Antibody variants against a Flavobacteriales nucleotide pyrophosphohydrolase

The antibody Fv covered a largely helical surface of a Flavobacteriales nucleotide pyrophosphohydrolase, including a connecting loop and a mixture of charged, polar and aromatic side chains. All structures and binding effects here were computed, and only experiments could confirm them.

Target sequence: MDKKKILQLILEERQKQDEKWGEQNHNIYKWLAILGEEVGEVNKAVLEDNYKDVIDELVQIGAVTVAMIESLERNRK

Starting antibody: VH: QVQLQQWGAGLLKPSETLSLTCAVYGGSFRGYAFSWIRQPPGKGLEWIGEIFPRGVTFYNPSLKSRVTMSVDTSKNQFSLKVSSVTAADTAVYFCARVQAHRIAMDVWGKGTTVTVSS VL: QSVLTQPPSASGTPGQRVSISCSGSSSNIGEMNVWWYQQLPGTAPKLLIFRNNRRPSGVPDRFSGSKSGTSASLAISGLRSEDEADYYCAAQEYEGPYDVFGTGTKVTVL

Here is the predicted structure of the unmutated complex.
Amino acid sequence: MDKKKILQLILEERQKQDEKWGEQNHNIYKWLAILGEEVGEVNKAVLEDNYKDVIDELVQIGAVTVAMIESLERNRK
Amino acid sequence: QVQLQQWGAGLLKPSETLSLTCAVYGGSFRGYAFSWIRQPPGKGLEWIGEIFPRGVTFYNPSLKSRVTMSVDTSKNQFSLKVSSVTAADTAVYFCARVQAHRIAMDVWGKGTTVTVSS
Amino acid sequence: QSVLTQPPSASGTPGQRVSISCSGSSSNIGEMNVWWYQQLPGTAPKLLIFRNNRRPSGVPDRFSGSKSGTSASLAISGLRSEDEADYYCAAQEYEGPYDVFGTGTKVTVL
């Protein structure tokens, strides 16, 4: 799977989240807590030897990162 | 169907520690945050705090010195302790699940009445 | 602690429109999303509006939310007797990692 396909998975996840839950705004402390939860899911998937879940959770980390940047840019005013 | 069940001692004396536990049934624990909210008799809702499954917590600044929240992910449970209670801590205490970290409290417990005697 | 200010009560007759205001500050409503909760007598609150103006599945479209500046509003159109309840706004605080609730509004259907 190449870079373009990987980035597309992250974009698709972000689009699904916006359709389902709308615009996400959190302060930086809550964003970091959310990101930490997704990193923990990767660690768990690795320890359970579940390769598919590792990839899915890495896509979630990417999606959280995108959402976090979007939120911080909106709140920079 | 997701349900939150909550329990703990409902009658306390001043200076004791309030301890409540909430468990998630019929749904996911991971990927969510959890909150405690209280409502004194005849009054509005007061946010107490929020905890994430990996233990990160955020507290109401006015209560922060007396409040501790914890999580037991192996049991799908989270807990509240409020130390040094007074009559002002008399309230109905609700637990709630914060859906997907990104929207508000979508599932609430039924509440536990806590009375601090004089 | 910050608090979001709501009128203590609002009333209307069946079929009318009732609006509930929620006043905050730049550091909460101004910067952050607003939620609304409905609390029927003797029950736990229920999510009514999230992300300022979005409805969860199962909430009728006669409930609508809006936000402008440091204030938010919940409107109930086509008021019904089952809408008699307490309504709370809520928002996240931008300056610190905590939530604040509004003071609550009791809606009475006349």

Residues are numbered sequentially along each chain, without an antibody numbering scheme.

The first variant combined heavy-chain P53H and F58I in CDR-H2. The starting design had no reliable pose, so neither original residue had assignable contacts. Predicted affinity fell. The variant could not be placed reliably either, leaving the loss unexplained.

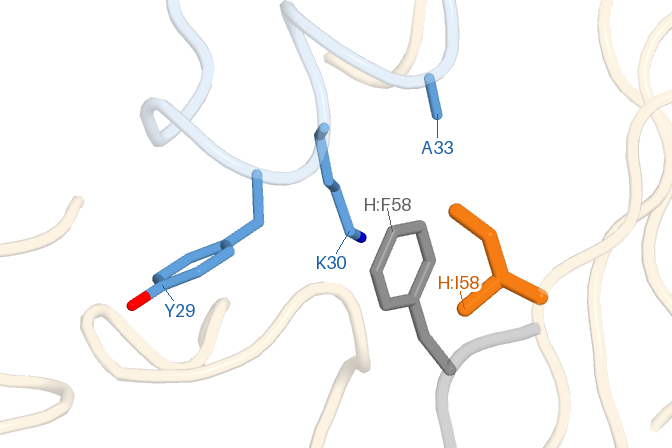
Heavy-chain F58I is shown with the old side chain in gray, the new one in orange, and target Y29, K30 and A33 in blue. Here and below, any dashes link polar atoms that lie close in one sampled model; the discussion ignores those that don't recur across predictions.

Heavy-chain R54F, also made in the starting design, replaced a CDR-H2 arginine whose partners were unknown. It was predicted to be deleterious. The pose remained uncertain, though the result suggested that a charged side chain suited this position better than an aromatic one.

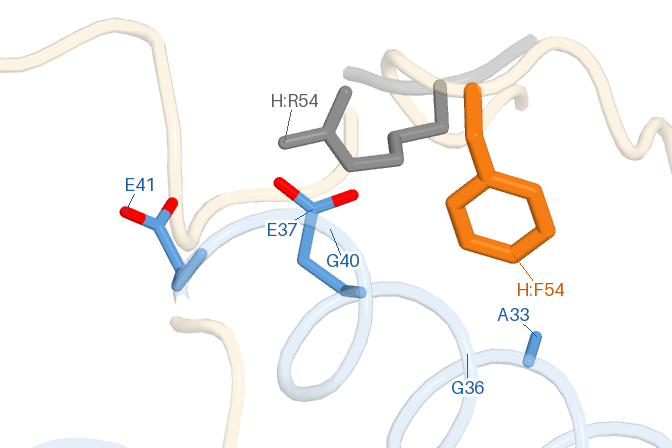
Heavy-chain R54F is shown with target E37, G40 and E41.

Heavy-chain I103Q changed a CDR-H3 isoleucine, likewise without defined contacts. Predicted affinity rose, and this variant became the current lead. It adopted a credible pose, with the glutamine hydrogen-bonded to the backbone of target N25 and resting against H26. An amide can form bonds that isoleucine cannot, which probably helped anchor the target's loop.

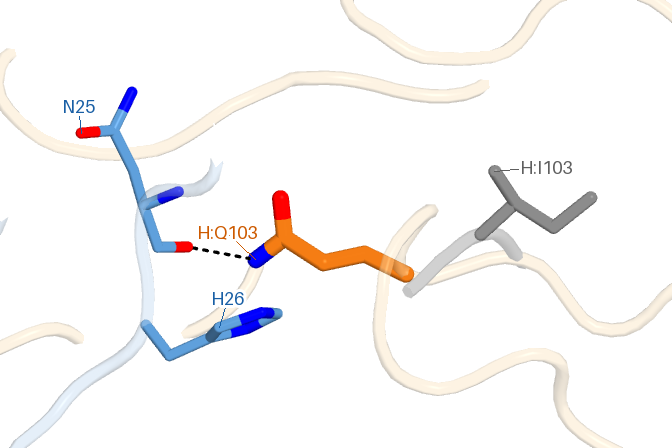
Heavy-chain I103Q is shown with target N25 and H26, with the old binder laid onto the new pose.

Light-chain P97I replaced a CDR-L3 proline that lay against target Y29. The mutation lowered predicted affinity and was dropped. Isoleucine touched both Y29 and N27, and light-chain Y94 gained a hydrogen bond to N27, but light-chain Q92 and E93 lost theirs. Proline may have held CDR-L3 in a more favorable shape.

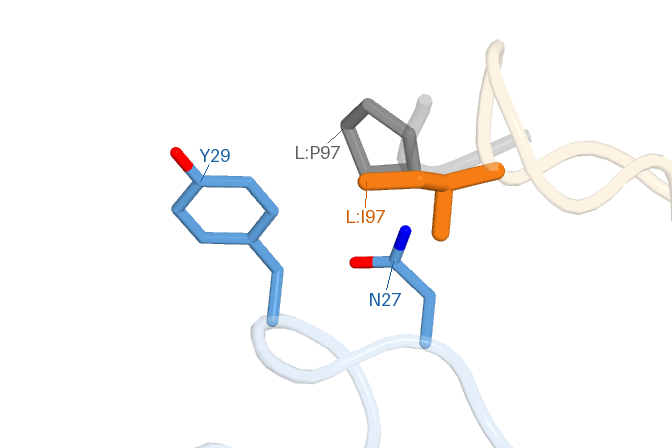
Light-chain P97I is shown with target N27 and Y29.

Heavy-chain E50D shortened a CDR-H2 residue that formed a salt bridge with target K30. It was predicted to be neutral, and the current lead stood. Aspartate kept the bridge, suggesting that charge mattered more than length.

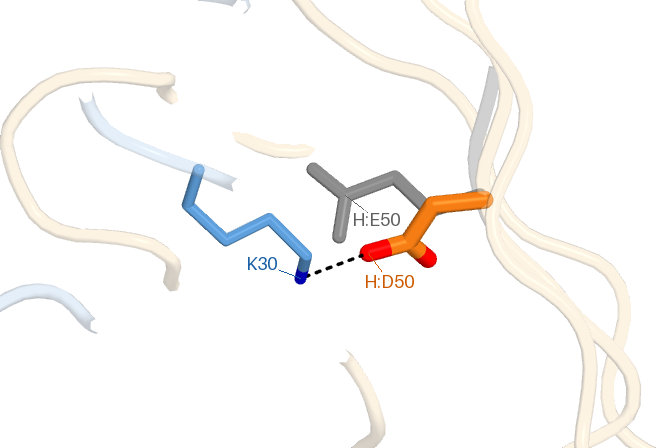
Heavy-chain E50D is shown with target K30.

Light-chain E31R reversed the charge of a CDR-L1 residue salt-bridged to target K77. Predicted affinity rose sharply, and the mutation joined I103Q in the current lead. Arginine lay along target N75 and K77 and hydrogen-bonded to the N75 backbone. Carbonyls at a helix end often lack partners, so a long hydrogen-bond donor may have been worth more than the salt bridge.

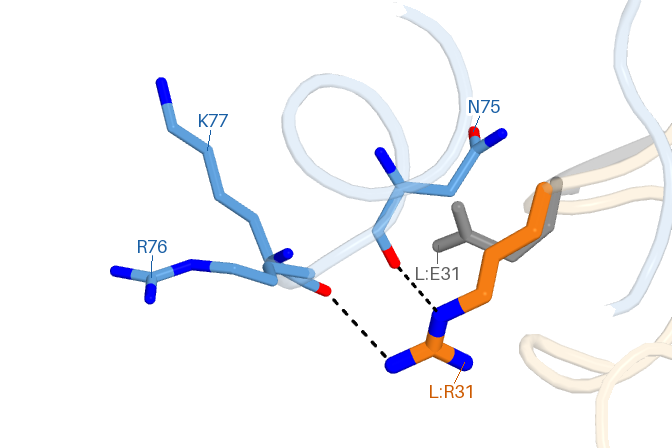
Light-chain E31R is shown with target N75, R76 and K77.

Light-chain R31S exchanged that arginine, with its contacts to target N75 and K77, for a small polar residue. Predicted affinity fell, so arginine stayed. Serine only grazed target N25 and N75, and was probably too short to make the same bond.

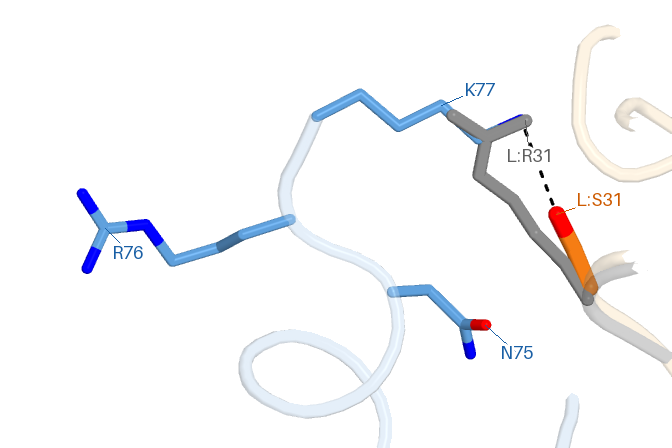
Light-chain R31S is shown with target N75, R76 and K77.

The next variant paired heavy-chain H101F in CDR-H3 with light-chain E93D in CDR-L3. The histidine had touched target W21 and hydrogen-bonded to Q24, while the glutamate's backbone had bonded to target N27. The pair was predicted to be strongly deleterious and was set aside. Phenylalanine reached further target residues, including W31, I34 and V64, but lost the Q24 bond, and aspartate made no stable contact. Light-chain N33 also lost its bond to target N25. Extra hydrophobic contact apparently failed to repay the polar losses, though neither mutation could be blamed alone.

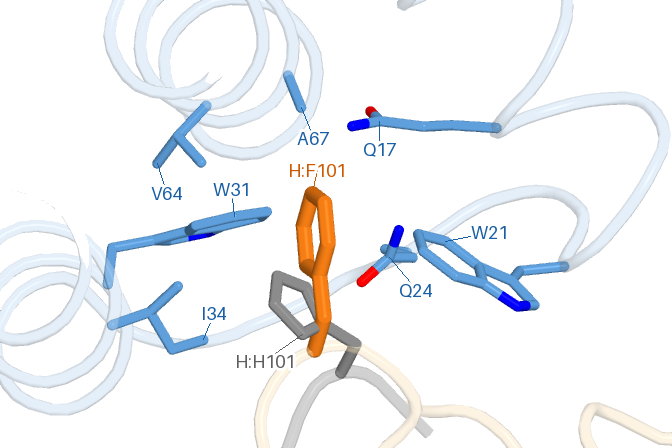
Heavy-chain H101F is shown with target Q17, W21, Q24, W31, I34 and V64.

Heavy-chain F58E and Q103Y were tested together. The phenylalanine had covered target Y29, K30 and A33, and the glutamine had bonded to target N25 and H26. Predicted affinity fell steeply, and neither was kept. No dependable pose remained. Putting a charge on a largely nonpolar patch or removing the amide's bonds could each have contributed.

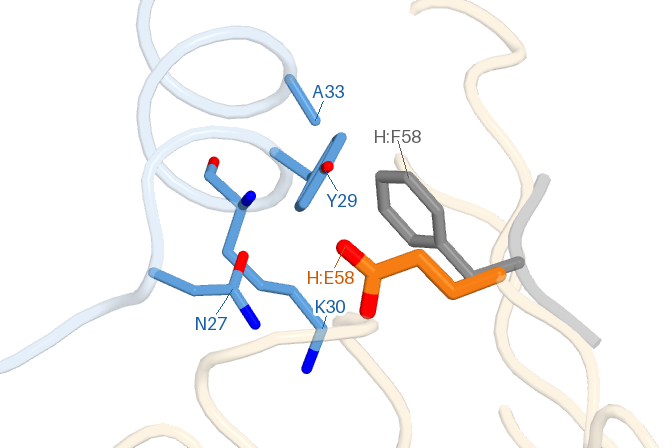
Heavy-chain F58E is shown with target Y29, K30 and A33, with the variant laid onto the earlier design's pose.

Light-chain R31W put a bulky ring in place of the arginine bonded to target N75. A large drop in predicted affinity followed, leaving the current lead unchanged. Tryptophan leaned on target N27 instead, while light-chain N33 and Q92 lost hydrogen bonds to the target's loop. As with serine and glutamate, it seemed unable to reproduce arginine's bond to the helix end.

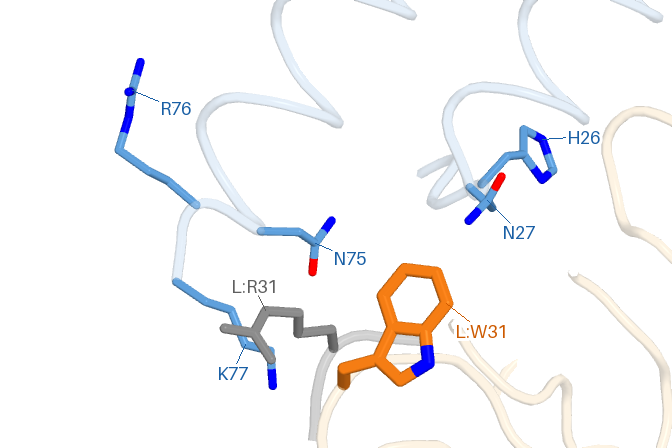
Light-chain R31W is shown with target H26, N27, N75 and K77.

Heavy-chain R30K altered a CDR-H1 arginine that formed a salt bridge with target E41 but also pressed against the positively charged K44. The mutation was predicted to be beneficial and was carried forward. Lysine still touched E41 and now bridged to target E57, plausibly retaining an attraction while easing the repulsion.

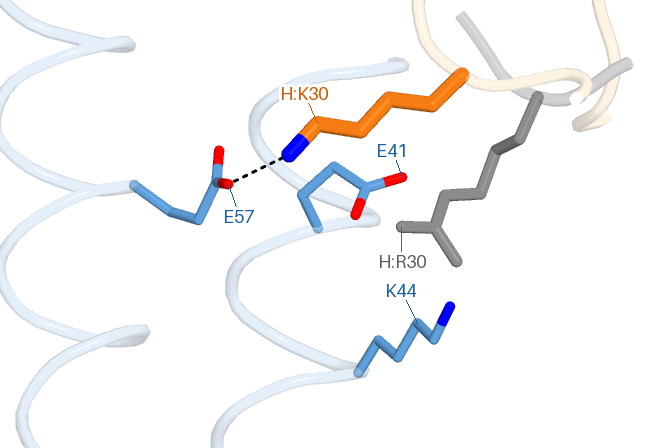
Heavy-chain R30K is shown with target E41, K44 and E57.

Heavy-chain F58D came with light-chain R51W in CDR-L2. The phenylalanine had rested on target Y29, K30 and A33, while the arginine had bonded to the backbone of target W21 and touched G22. Predicted affinity fell far below that of the current lead, and the complex could not be modelled with confidence. Both variants with an acid at heavy-chain position 58 had thus fared badly, although each carried a second mutation.

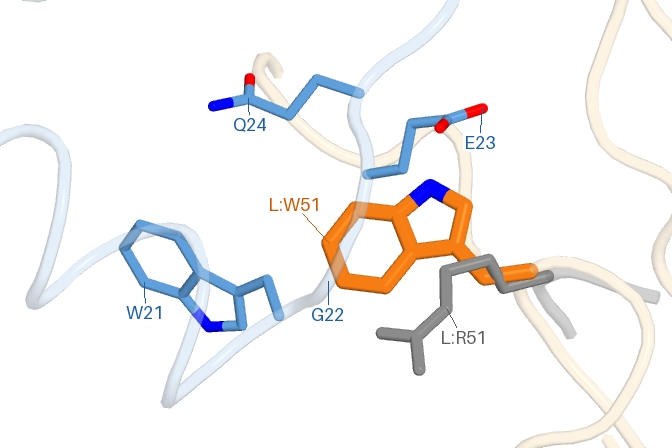
Light-chain R51W is shown with target W21, G22, E23 and Q24.

Heavy-chain R102T in CDR-H3 was combined with light-chain R51N. The heavy-chain arginine had bonded to the backbone of target K20 and touched W21, whose backbone the light-chain arginine engaged. Predicted affinity rose, and both mutations entered the current lead. Threonine and asparagine each kept the W21 interaction. Light-chain R54 gained contacts with target E19 and W21, and light-chain R31 added a bond to N75, although heavy-chain H101 lost its bond to Q24. Smaller side chains may have let neighbors settle closer, but the two contributions could not be separated.

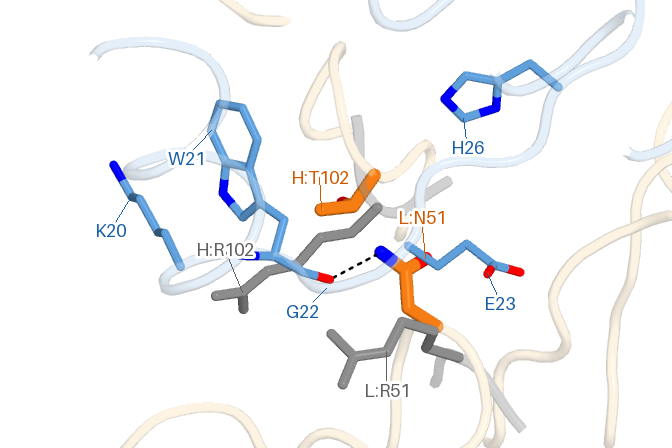
Light-chain R51N and heavy-chain R102T are shown with target K20, W21 and G22.

Heavy-chain P53L replaced a CDR-H2 proline that touched target E37. Predicted affinity was essentially unchanged, and proline was retained. The leucine's backbone bonded to E37, but heavy-chain F52 lost contact with target I34, perhaps cancelling the gain.

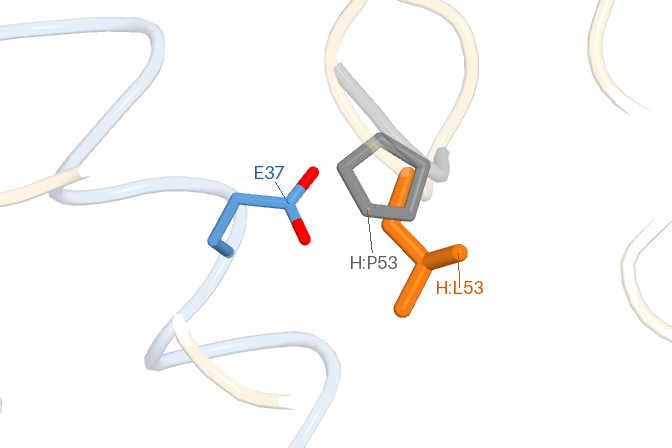
Heavy-chain P53L is shown with target E37.

Light-chain Q92E added a charge to a CDR-L3 residue hydrogen-bonded to target H26 and N27. The change was predicted to be neutral and was not adopted. Glutamate preserved those contacts, probably because it shares glutamine's shape and can also accept hydrogen bonds.

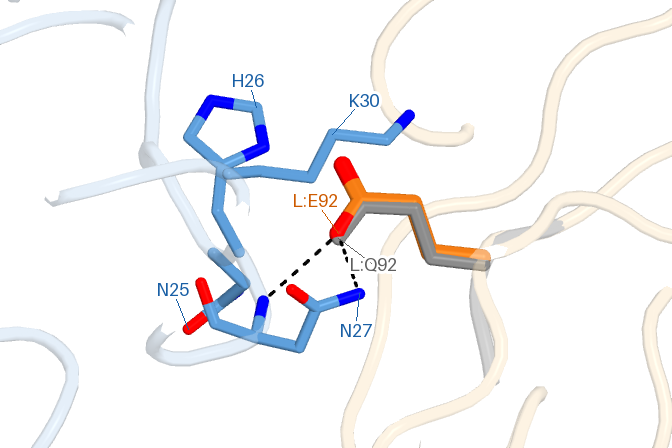
Light-chain Q92E is shown with target N25, H26, N27 and K30.

Heavy-chain T102N and light-chain P97V changed residues that touched target W21 and Y29, respectively. Together they lowered predicted affinity. Asparagine kept the W21 contact and valine added target N27 and K30, but light-chain Q92 lost its bond to the N27 backbone and light-chain R31 lost one to N75. The Q92 loss echoed P97I, pointing tentatively to the missing proline.

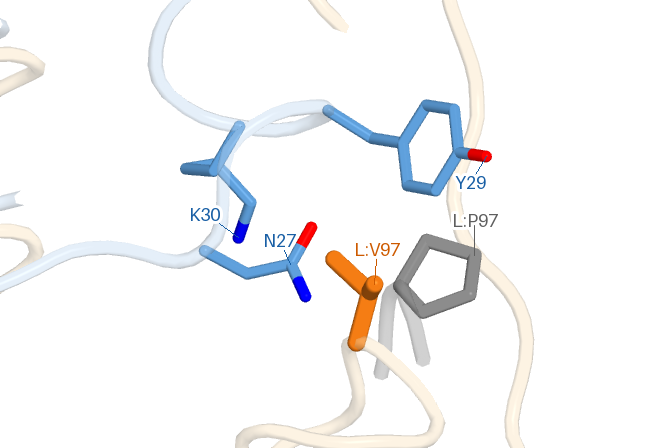
Light-chain P97V is shown with target N27, Y29 and K30.

The best design overall carried heavy-chain R30K, R102T and I103Q with light-chain E31R and R51N. Its predicted affinity was far above that of the start, and its interface was modelled with confidence.

Final antibody: VH: QVQLQQWGAGLLKPSETLSLTCAVYGGSFKGYAFSWIRQPPGKGLEWIGEIFPRGVTFYNPSLKSRVTMSVDTSKNQFSLKVSSVTAADTAVYFCARVQAHTQAMDVWGKGTTVTVSS VL: QSVLTQPPSASGTPGQRVSISCSGSSSNIGRMNVWWYQQLPGTAPKLLIFNNNRRPSGVPDRFSGSKSGTSASLAISGLRSEDEADYYCAAQEYEGPYDVFGTGTKVTVL

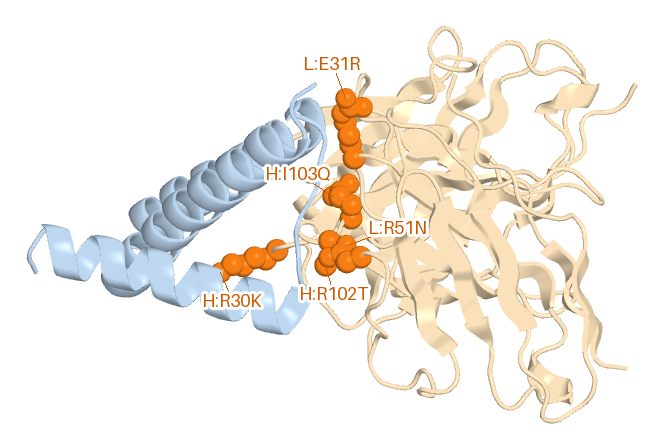
The final complex is shown with the target in pale blue, the binder in pale orange and the mutated side chains as orange spheres.

Overall, the predictions favored hydrogen bonds to the target's backbone and polar loop. These came from glutamine at heavy-chain 103, glutamine or glutamate at light-chain 92, and arginine at light-chain 31 reaching target N75. Around target W21, compact polar residues at heavy-chain 102 and light-chain 51 were preferred as a pair. The favored charges were an acid at heavy-chain 50 facing target K30 and a lysine at heavy-chain 30 facing target E57. In the final model, heavy-chain R54 also bridged target E37 and E41, while the aromatic heavy-chain F52 and F58 covered the helix around target A33. The predictions disfavored replacing light-chain P97, placing serine or tryptophan at light-chain 31 and, less certainly, putting acids at heavy-chain 58 or trading hydrogen bonds for aromatic bulk.